# Substitutions in a nanobody designed against transcription elongation factor GreAB

The target is transcription elongation factor GreAB from Oceanospirillales.

Target sequence: MNKKQLTDQIVSQLQADLEVNIEAANEAREAAVHDESVPETQYDTLGLEASYLAQGQSKRVEELEMNLADYRNMIMREFDQSTALGLSALVTLENEQGEEKHLFIGPAGGGIHIDFESYTVIVITPEAPIGAALIGRHCGDSVALPQGEFEITAVS

Starting nanobody, numbered sequentially rather than by an antibody scheme: QVQLVESGGGLVQAGGTLKLSCAASGSISSIIIMAWYRQAPGKQRELVASILMLGYTNYADSVKGRFTISKDNAENTLYLRMNSLKPEDTAVYYCKAFVRRGGYFYAYWGQGTQVTVSS

Nothing here rests on measurement: every structure and every effect on binding is a prediction.

## Ser50 to Arg and Tyr106 to Glu

The mutant combining Ser50 to Arg in CDR2 with Tyr106 to Glu in CDR3 is predicted to bind worse than the starting design. Originally, Ser50 hydrogen-bonds to the target's Gln15 and Glu19, while Tyr106 rests against the target's Arg29. On charge alone both substitutions look reasonable, with Arg near a glutamate and Glu near an arginine. Yet the mutant cannot be placed reliably on the target, so there are no new contacts to inspect. Arg may be too long for the serine's site, or the tyrosine ring may be missed. The starting design remains the running best.

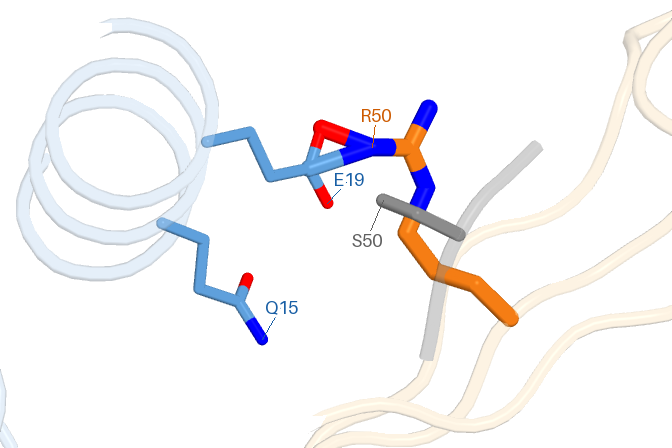
Ser50 to Arg beside the target's Gln15 and Glu19, with the old side chain in gray, the new one in orange and target residues in blue. In every panel, a dashed line is a polar contact in that particular model; some don't hold up in repeat predictions, and the text doesn't count them.

## Phe105 to Ser

With Phe105 changed to Ser in CDR3, predicted affinity decreases sharply. The phenyl ring lies against the target's Ile22, Ala25, Ser58 and Val61, a largely nonpolar patch on its helices, and the residue's backbone hydrogen-bonds to the target's Arg29. No dependable model of the mutant complex emerges. Serine could in principle keep a backbone bond, so the likelier cost is the hydrophobic surface it cannot cover. Phe105 stays.

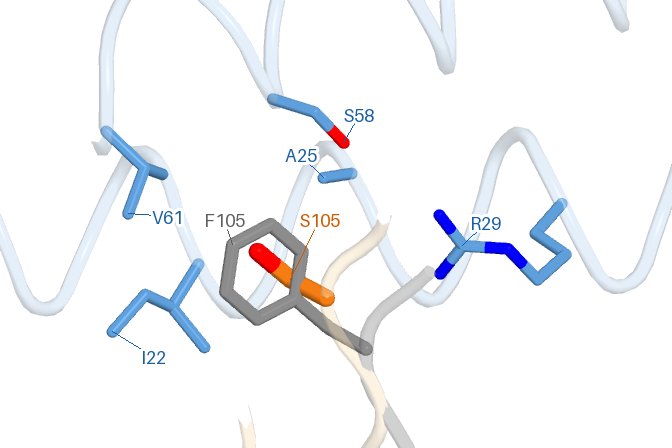
Phe105 to Ser, with the target's Ile22, Ala25, Arg29, Ser58 and Val61.

## Leu52 to Glu

Leu52 to Glu, in CDR2, is computed to be strongly unfavorable. The leucine nestles against the target's Gln15 and Leu18, whereas the glutamate mutant has no well-defined binding position. A carboxylate is costly to strip of water beside a leucine, and the nearby Glu19 of the target could repel it as well. The substitution is dropped.

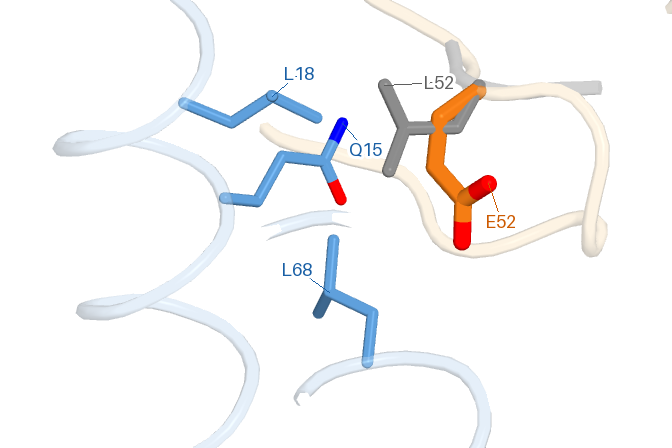
Leu52 to Glu, with the target's Gln15, Leu18 and Leu68.

## Tyr106 to Thr

Replacing Tyr106 with Thr is predicted to impair binding. The contact at stake is again the one with the target's Arg29, and the mutant's placement is too uncertain to say what threonine does instead. An aromatic ring offers a broad face to an arginine side chain, which a short, branched residue cannot match. This suggests that losing the ring also contributed in the earlier mutant carrying Glu106. The running best is still the starting design.

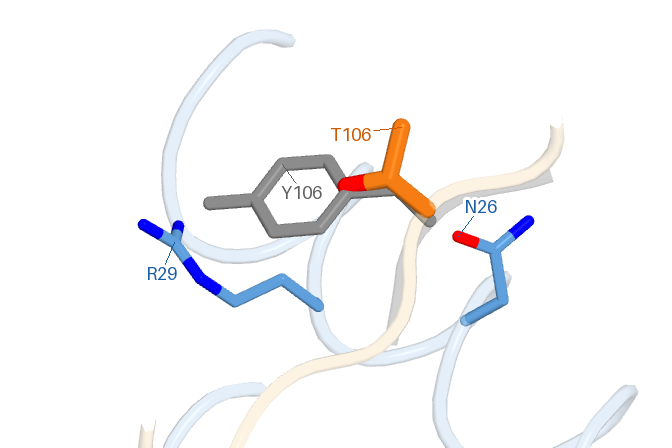
Tyr106 to Thr, with the target's Asn26 and Arg29.

## Tyr56 to Val and Gly103 to Ile

Together, Tyr56 to Val in CDR2 and Gly103 to Ile in CDR3 leave predicted affinity about the same. Tyr56 lies against the target's Val11, Leu68 and Arg72 and hydrogen-bonds to the backbone of the latter two. Valine keeps Val11 and contacts Gln15, including through a backbone hydrogen bond, but does not reach Leu68 or Arg72. The binder's Leu54 also loses touch with Leu68.

In CDR3, Gly103's backbone bond to the target's Ser58 gives way to isoleucine contacts with the target's Ala54 and Gln55. Gains in one loop may offset losses in the other, or both substitutions may be nearly neutral. Neither is carried forward.

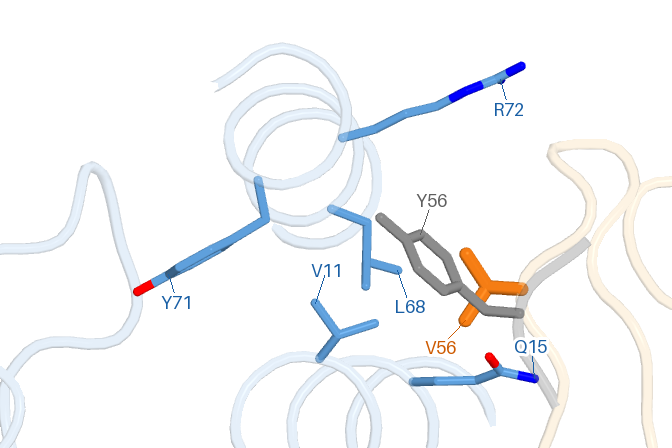
Tyr56 to Val, with the target's Val11, Gln15, Leu68, Tyr71 and Arg72.

## Ile32 to Val and Ile33 to Val

The CDR1 mutant with Ile32 to Val and Ile33 to Val is predicted to bind better. Both isoleucines lean on the target's Ile22, and Ile33 also meets its Glu19. After the change, Val32 only grazes the target's Ile22 and Glu65, and Val33 keeps just Glu19. Elsewhere, the binder's Asn58 gains hydrogen bonds to the side chain and backbone of the target's Ser12, while Phe105 loses contact with the target's Ala25.

The local contacts thin out, so they do not explain the gain. Perhaps removing a methylene from each side chain lets the nanobody settle a little differently against the helix. The pair is retained, and this mutant becomes the running best.

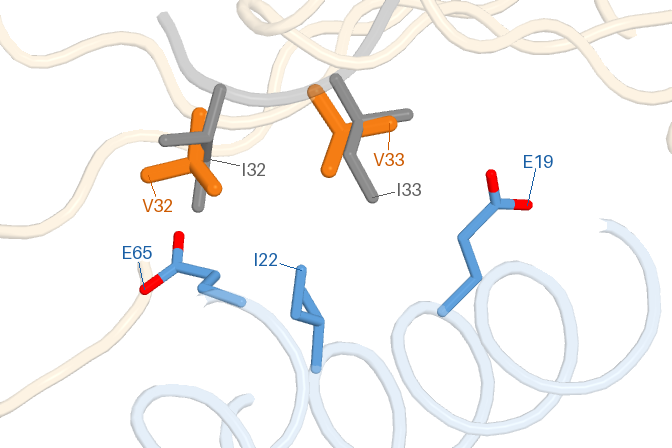
Ile32 to Val and Ile33 to Val, with the target's Glu19, Ile22 and Glu65.

## Tyr104 to Leu

Tyr104 to Leu, in CDR3, is computed to be roughly neutral. In the running best, the tyrosine touches the target's Arg29, Ala54 and Gln55 and hydrogen-bonds to its Ser51 and Gln55. Leucine retains only the Arg29 contact. Those hydrogen bonds apparently add little, as often happens when water can satisfy the same groups. The running best keeps its tyrosine.

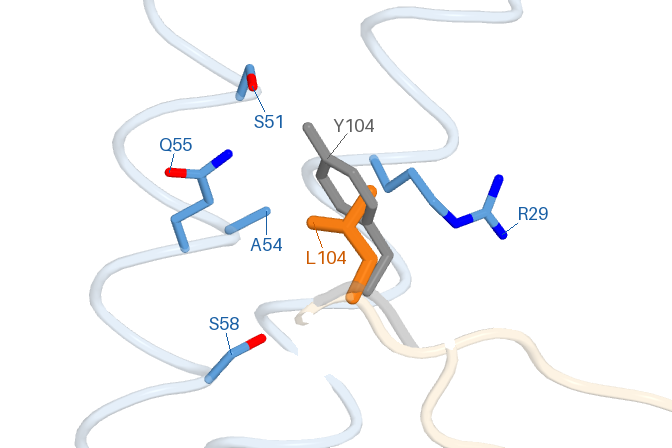
Tyr104 to Leu, with the target's Arg29, Ser51, Ala54, Gln55 and Ser58.

## Val32 to Tyr and Ser50 to Gly

Pairing Val32 to Tyr with Ser50 to Gly is predicted to impair binding severely. Val32 sits in light contact with the target's Ile22 and Glu65, and Ser50 bonds to its Gln15 and Glu19. The mutant yields no trustworthy complex. Tyrosine might crowd a site that accommodates valine, and glycine removes the bonding hydroxyl, but the two effects cannot be separated. Both substitutions are discarded.

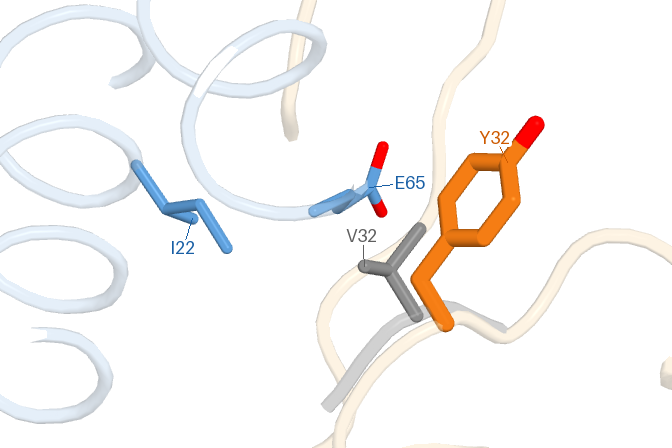
Val32 to Tyr, laid onto the earlier design's pose, with the target's Ile22 and Glu65.

## Leu54 to Lys

When Leu54 in CDR2 becomes Lys, the nanobody is predicted to bind much worse. The leucine covers the target's Leu68 and Ala69, and its backbone hydrogen-bonds to the target's Arg72. How the lysine mutant would sit is unresolved. It plausibly suffers both from bringing a charge to a nonpolar patch and from bringing that charge close to Arg72. Leu54 is kept.

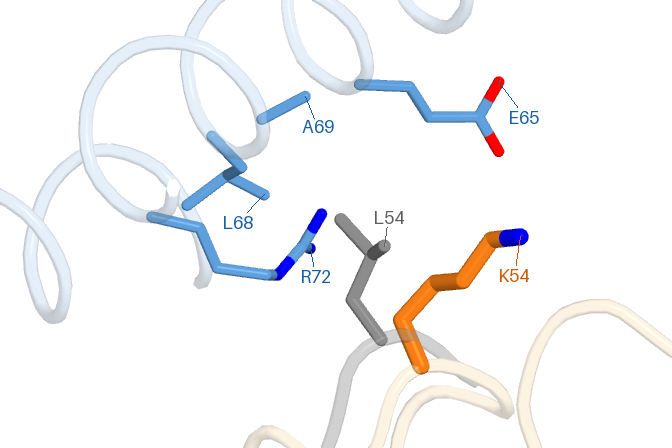
Leu54 to Lys, with the target's Glu65, Leu68, Ala69 and Arg72.

## Ser50 to Ile and Tyr106 to Glu

For Ser50 to Ile combined with Tyr106 to Glu, predicted affinity decreases steeply. Isoleucine cannot reproduce the serine's hydrogen bonds to the target's Gln15 and Glu19, and glutamate again removes the ring from the target's Arg29. No reliable pose is available for comparison. Arg, Gly and Ile at position 50 all appear in mutants with lower predicted affinity, which fits a preference for a small polar residue, although each comes with a second substitution. The running best is unchanged.

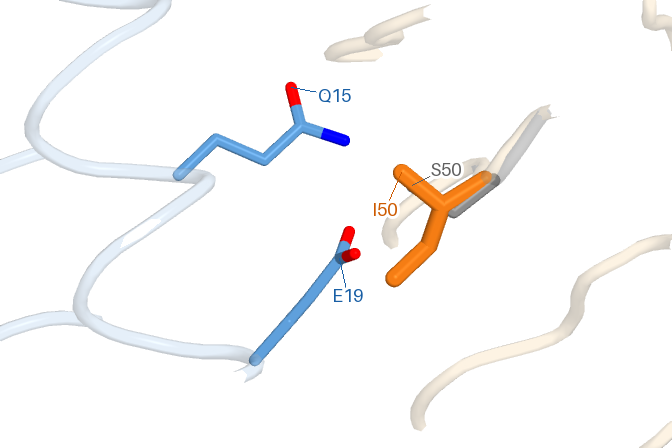
Ser50 to Ile, laid onto the earlier design's pose, with the target's Gln15 and Glu19.

## Tyr56 to Asn and Ala107 to Arg

Tyr56 to Asn, together with Ala107 to Arg in CDR3, is computed to be highly unfavorable. Here Tyr56 has its contacts with the target's Val11, Leu68 and Arg72, plus a backbone bond to Gln15, while Ala107 just brushes the target's Asn26. The mutant's position on the target is uncertain. Since valine is tolerated at 56, at least alongside Ile103, loss of the ring may not be the whole story. Asparagine may be too polar beside Val11, or arginine too bulky near Asn26. Neither is adopted.

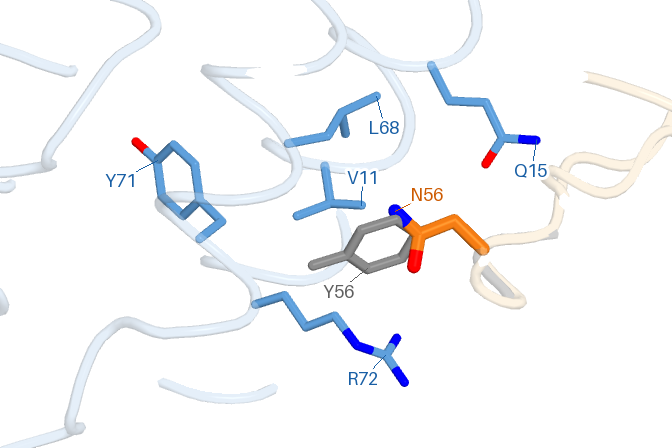
Tyr56 to Asn, laid onto the earlier design's pose, with the target's Val11, Gln15, Leu68, Tyr71 and Arg72.

## Asn58 to Arg

Asn58 to Arg, in CDR2, is predicted to improve binding. The asparagine hydrogen-bonds to the target's Ser12 and touches Gln15. Arginine gives up those bonds, but lies along the target's Ser12, Gln15 and Ala16 and forms a salt bridge with Glu19. Its long aliphatic stem suits the helix surface, and its charge complements the carboxylate, which together probably account for the gain. This comes even though the binder's Tyr104 loses its bond to the target's Ser51 and its contact with Ala54. The mutant is the new running best.

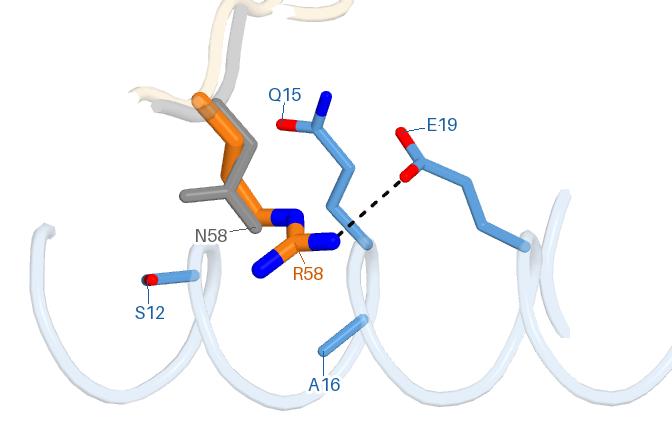
Asn58 to Arg, with the target's Ser12, Gln15, Ala16 and Glu19.

## Met53 to Ser and Tyr104 to Leu

With Met53 to Ser in CDR2 and Tyr104 to Leu in CDR3, predicted affinity increases. Neither residue at 53 makes a persistent contact with the target. Tyr104 by now touches only the target's Arg29, and leucine keeps that contact while adding Ala54, a natural partner for an aliphatic side chain. Meanwhile, the binder's Val32 closes on the target's Ile22 and Ala107 gains a backbone bond to its Asn26, although Val33 leaves Glu19.

Leu104 alone makes little difference in the earlier background with Asn58, so the gain could come from an indirect effect of Ser53, from leucine fitting better in this setting, or from both. The two are carried forward in the running best.

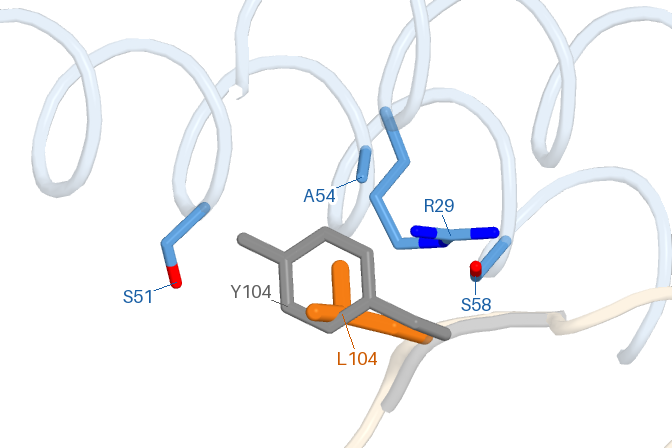
Tyr104 to Leu, with the target's Arg29, Ser51, Ala54 and Ser58.

## Leu52 to Asn and Arg58 to Leu

The mutant carrying Leu52 to Asn and Arg58 to Leu is predicted to bind worse. Asn52 stays against the target's Gln15 and hydrogen-bonds to it, but lacks the leucine's contact with Leu18. Leu58 covers the target's Ser12, Gln15 and Ala16 but cannot form the salt bridge with Glu19. The binder's Val33 regains Glu19, while Val32 and Phe98 lose the target's Ile22 and Asn26, respectively. Losing either the hydrophobic contact at 52 or the charge pair at 58 could explain the decline. The running best stands.

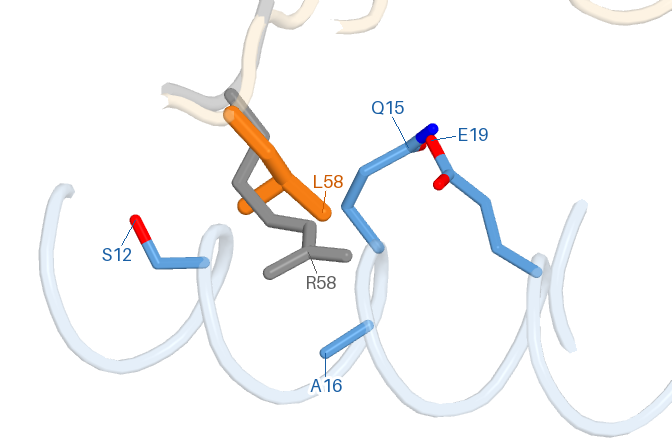
Arg58 to Leu, with the target's Ser12, Gln15, Ala16 and Glu19.

## Leu52 to Phe and Leu54 to Met

Leu52 to Phe plus Leu54 to Met is predicted to impair binding greatly. Phe52 keeps the target's Gln15 and Leu18 and adds Glu19. Met54 keeps the target's Leu68 and the backbone bond to Arg72, and adds Ala69. The binder's Tyr56, Arg58 and Phe105 also pick up contacts, and only Val32's contact with the target's Ile22 is lost.

These contacts do not explain so large a drop. A bulky ring beside Glu19 or a more flexible chain at 54 might carry a cost, but that is conjecture. Both leucines are retained.

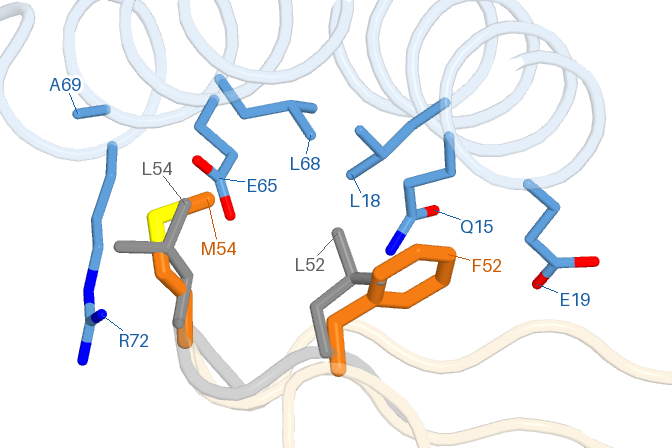
Leu52 to Phe and Leu54 to Met, with the target's Gln15, Leu18, Glu19, Glu65, Leu68, Ala69 and Arg72.

## The resulting design

The best design overall carries Ile32 to Val, Ile33 to Val, Met53 to Ser, Asn58 to Arg and Tyr104 to Leu. It is predicted to bind much better than the starting nanobody, although confidence in its modelled interface is only moderate.

Final sequence: QVQLVESGGGLVQAGGTLKLSCAASGSISSIVVMAWYRQAPGKQRELVASILSLGYTRYADSVKGRFTISKDNAENTLYLRMNSLKPEDTAVYYCKAFVRRGGLFYAYWGQGTQVTVSS

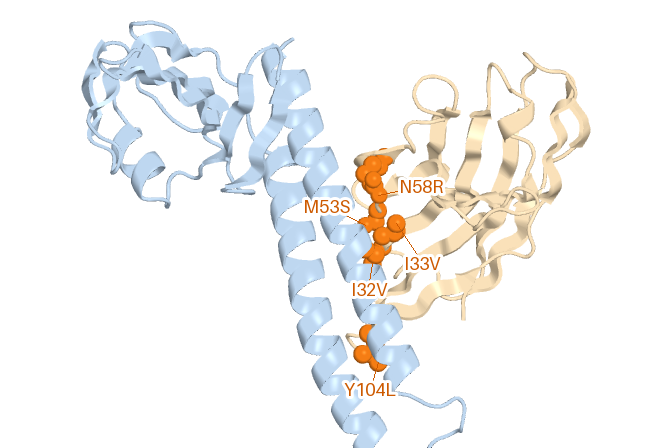
The whole final complex, with the target in pale blue, the binder in pale orange and the side chains that differ from the start as orange spheres.

## What this target wants from a binder

The predictions favor hydrophobic side chains on the nonpolar patches of the target's helices: Phe105 against Ile22 and Val61, Leu52 against Leu18, and Leu54 against Leu68. They also favor the aromatic Tyr106 beside the target's Arg29. Single substitutions support each of these choices.

Around those positions, the modelled interface answers the target's glutamates with positive charge. The binder's Arg58 pairs with Glu19, Lys96 with Glu23 and Arg100 with Glu65, though only position 58 is probed. The binder's Ser50 and framework Tyr37 add hydrogen bonds to Glu19 and Glu23, respectively, and a small polar residue seems the safest choice at 50.

In CDR1, the valine pair at 32 and 33 is favored over isoleucines. Position 104 accepts Tyr or Leu, with Leu favored in company with Ser53. Position 56 appears to suit a residue with nonpolar surface for the target's Val11, whether Tyr or, alongside Ile103, Val.

The predictions argue against charge at 52 or 54, a small polar residue at 105 and loss of the ring at 106. They also caution against adding bulk merely to gain contacts, since Phe52 with Met54 touches more of the target yet is predicted to bind far worse.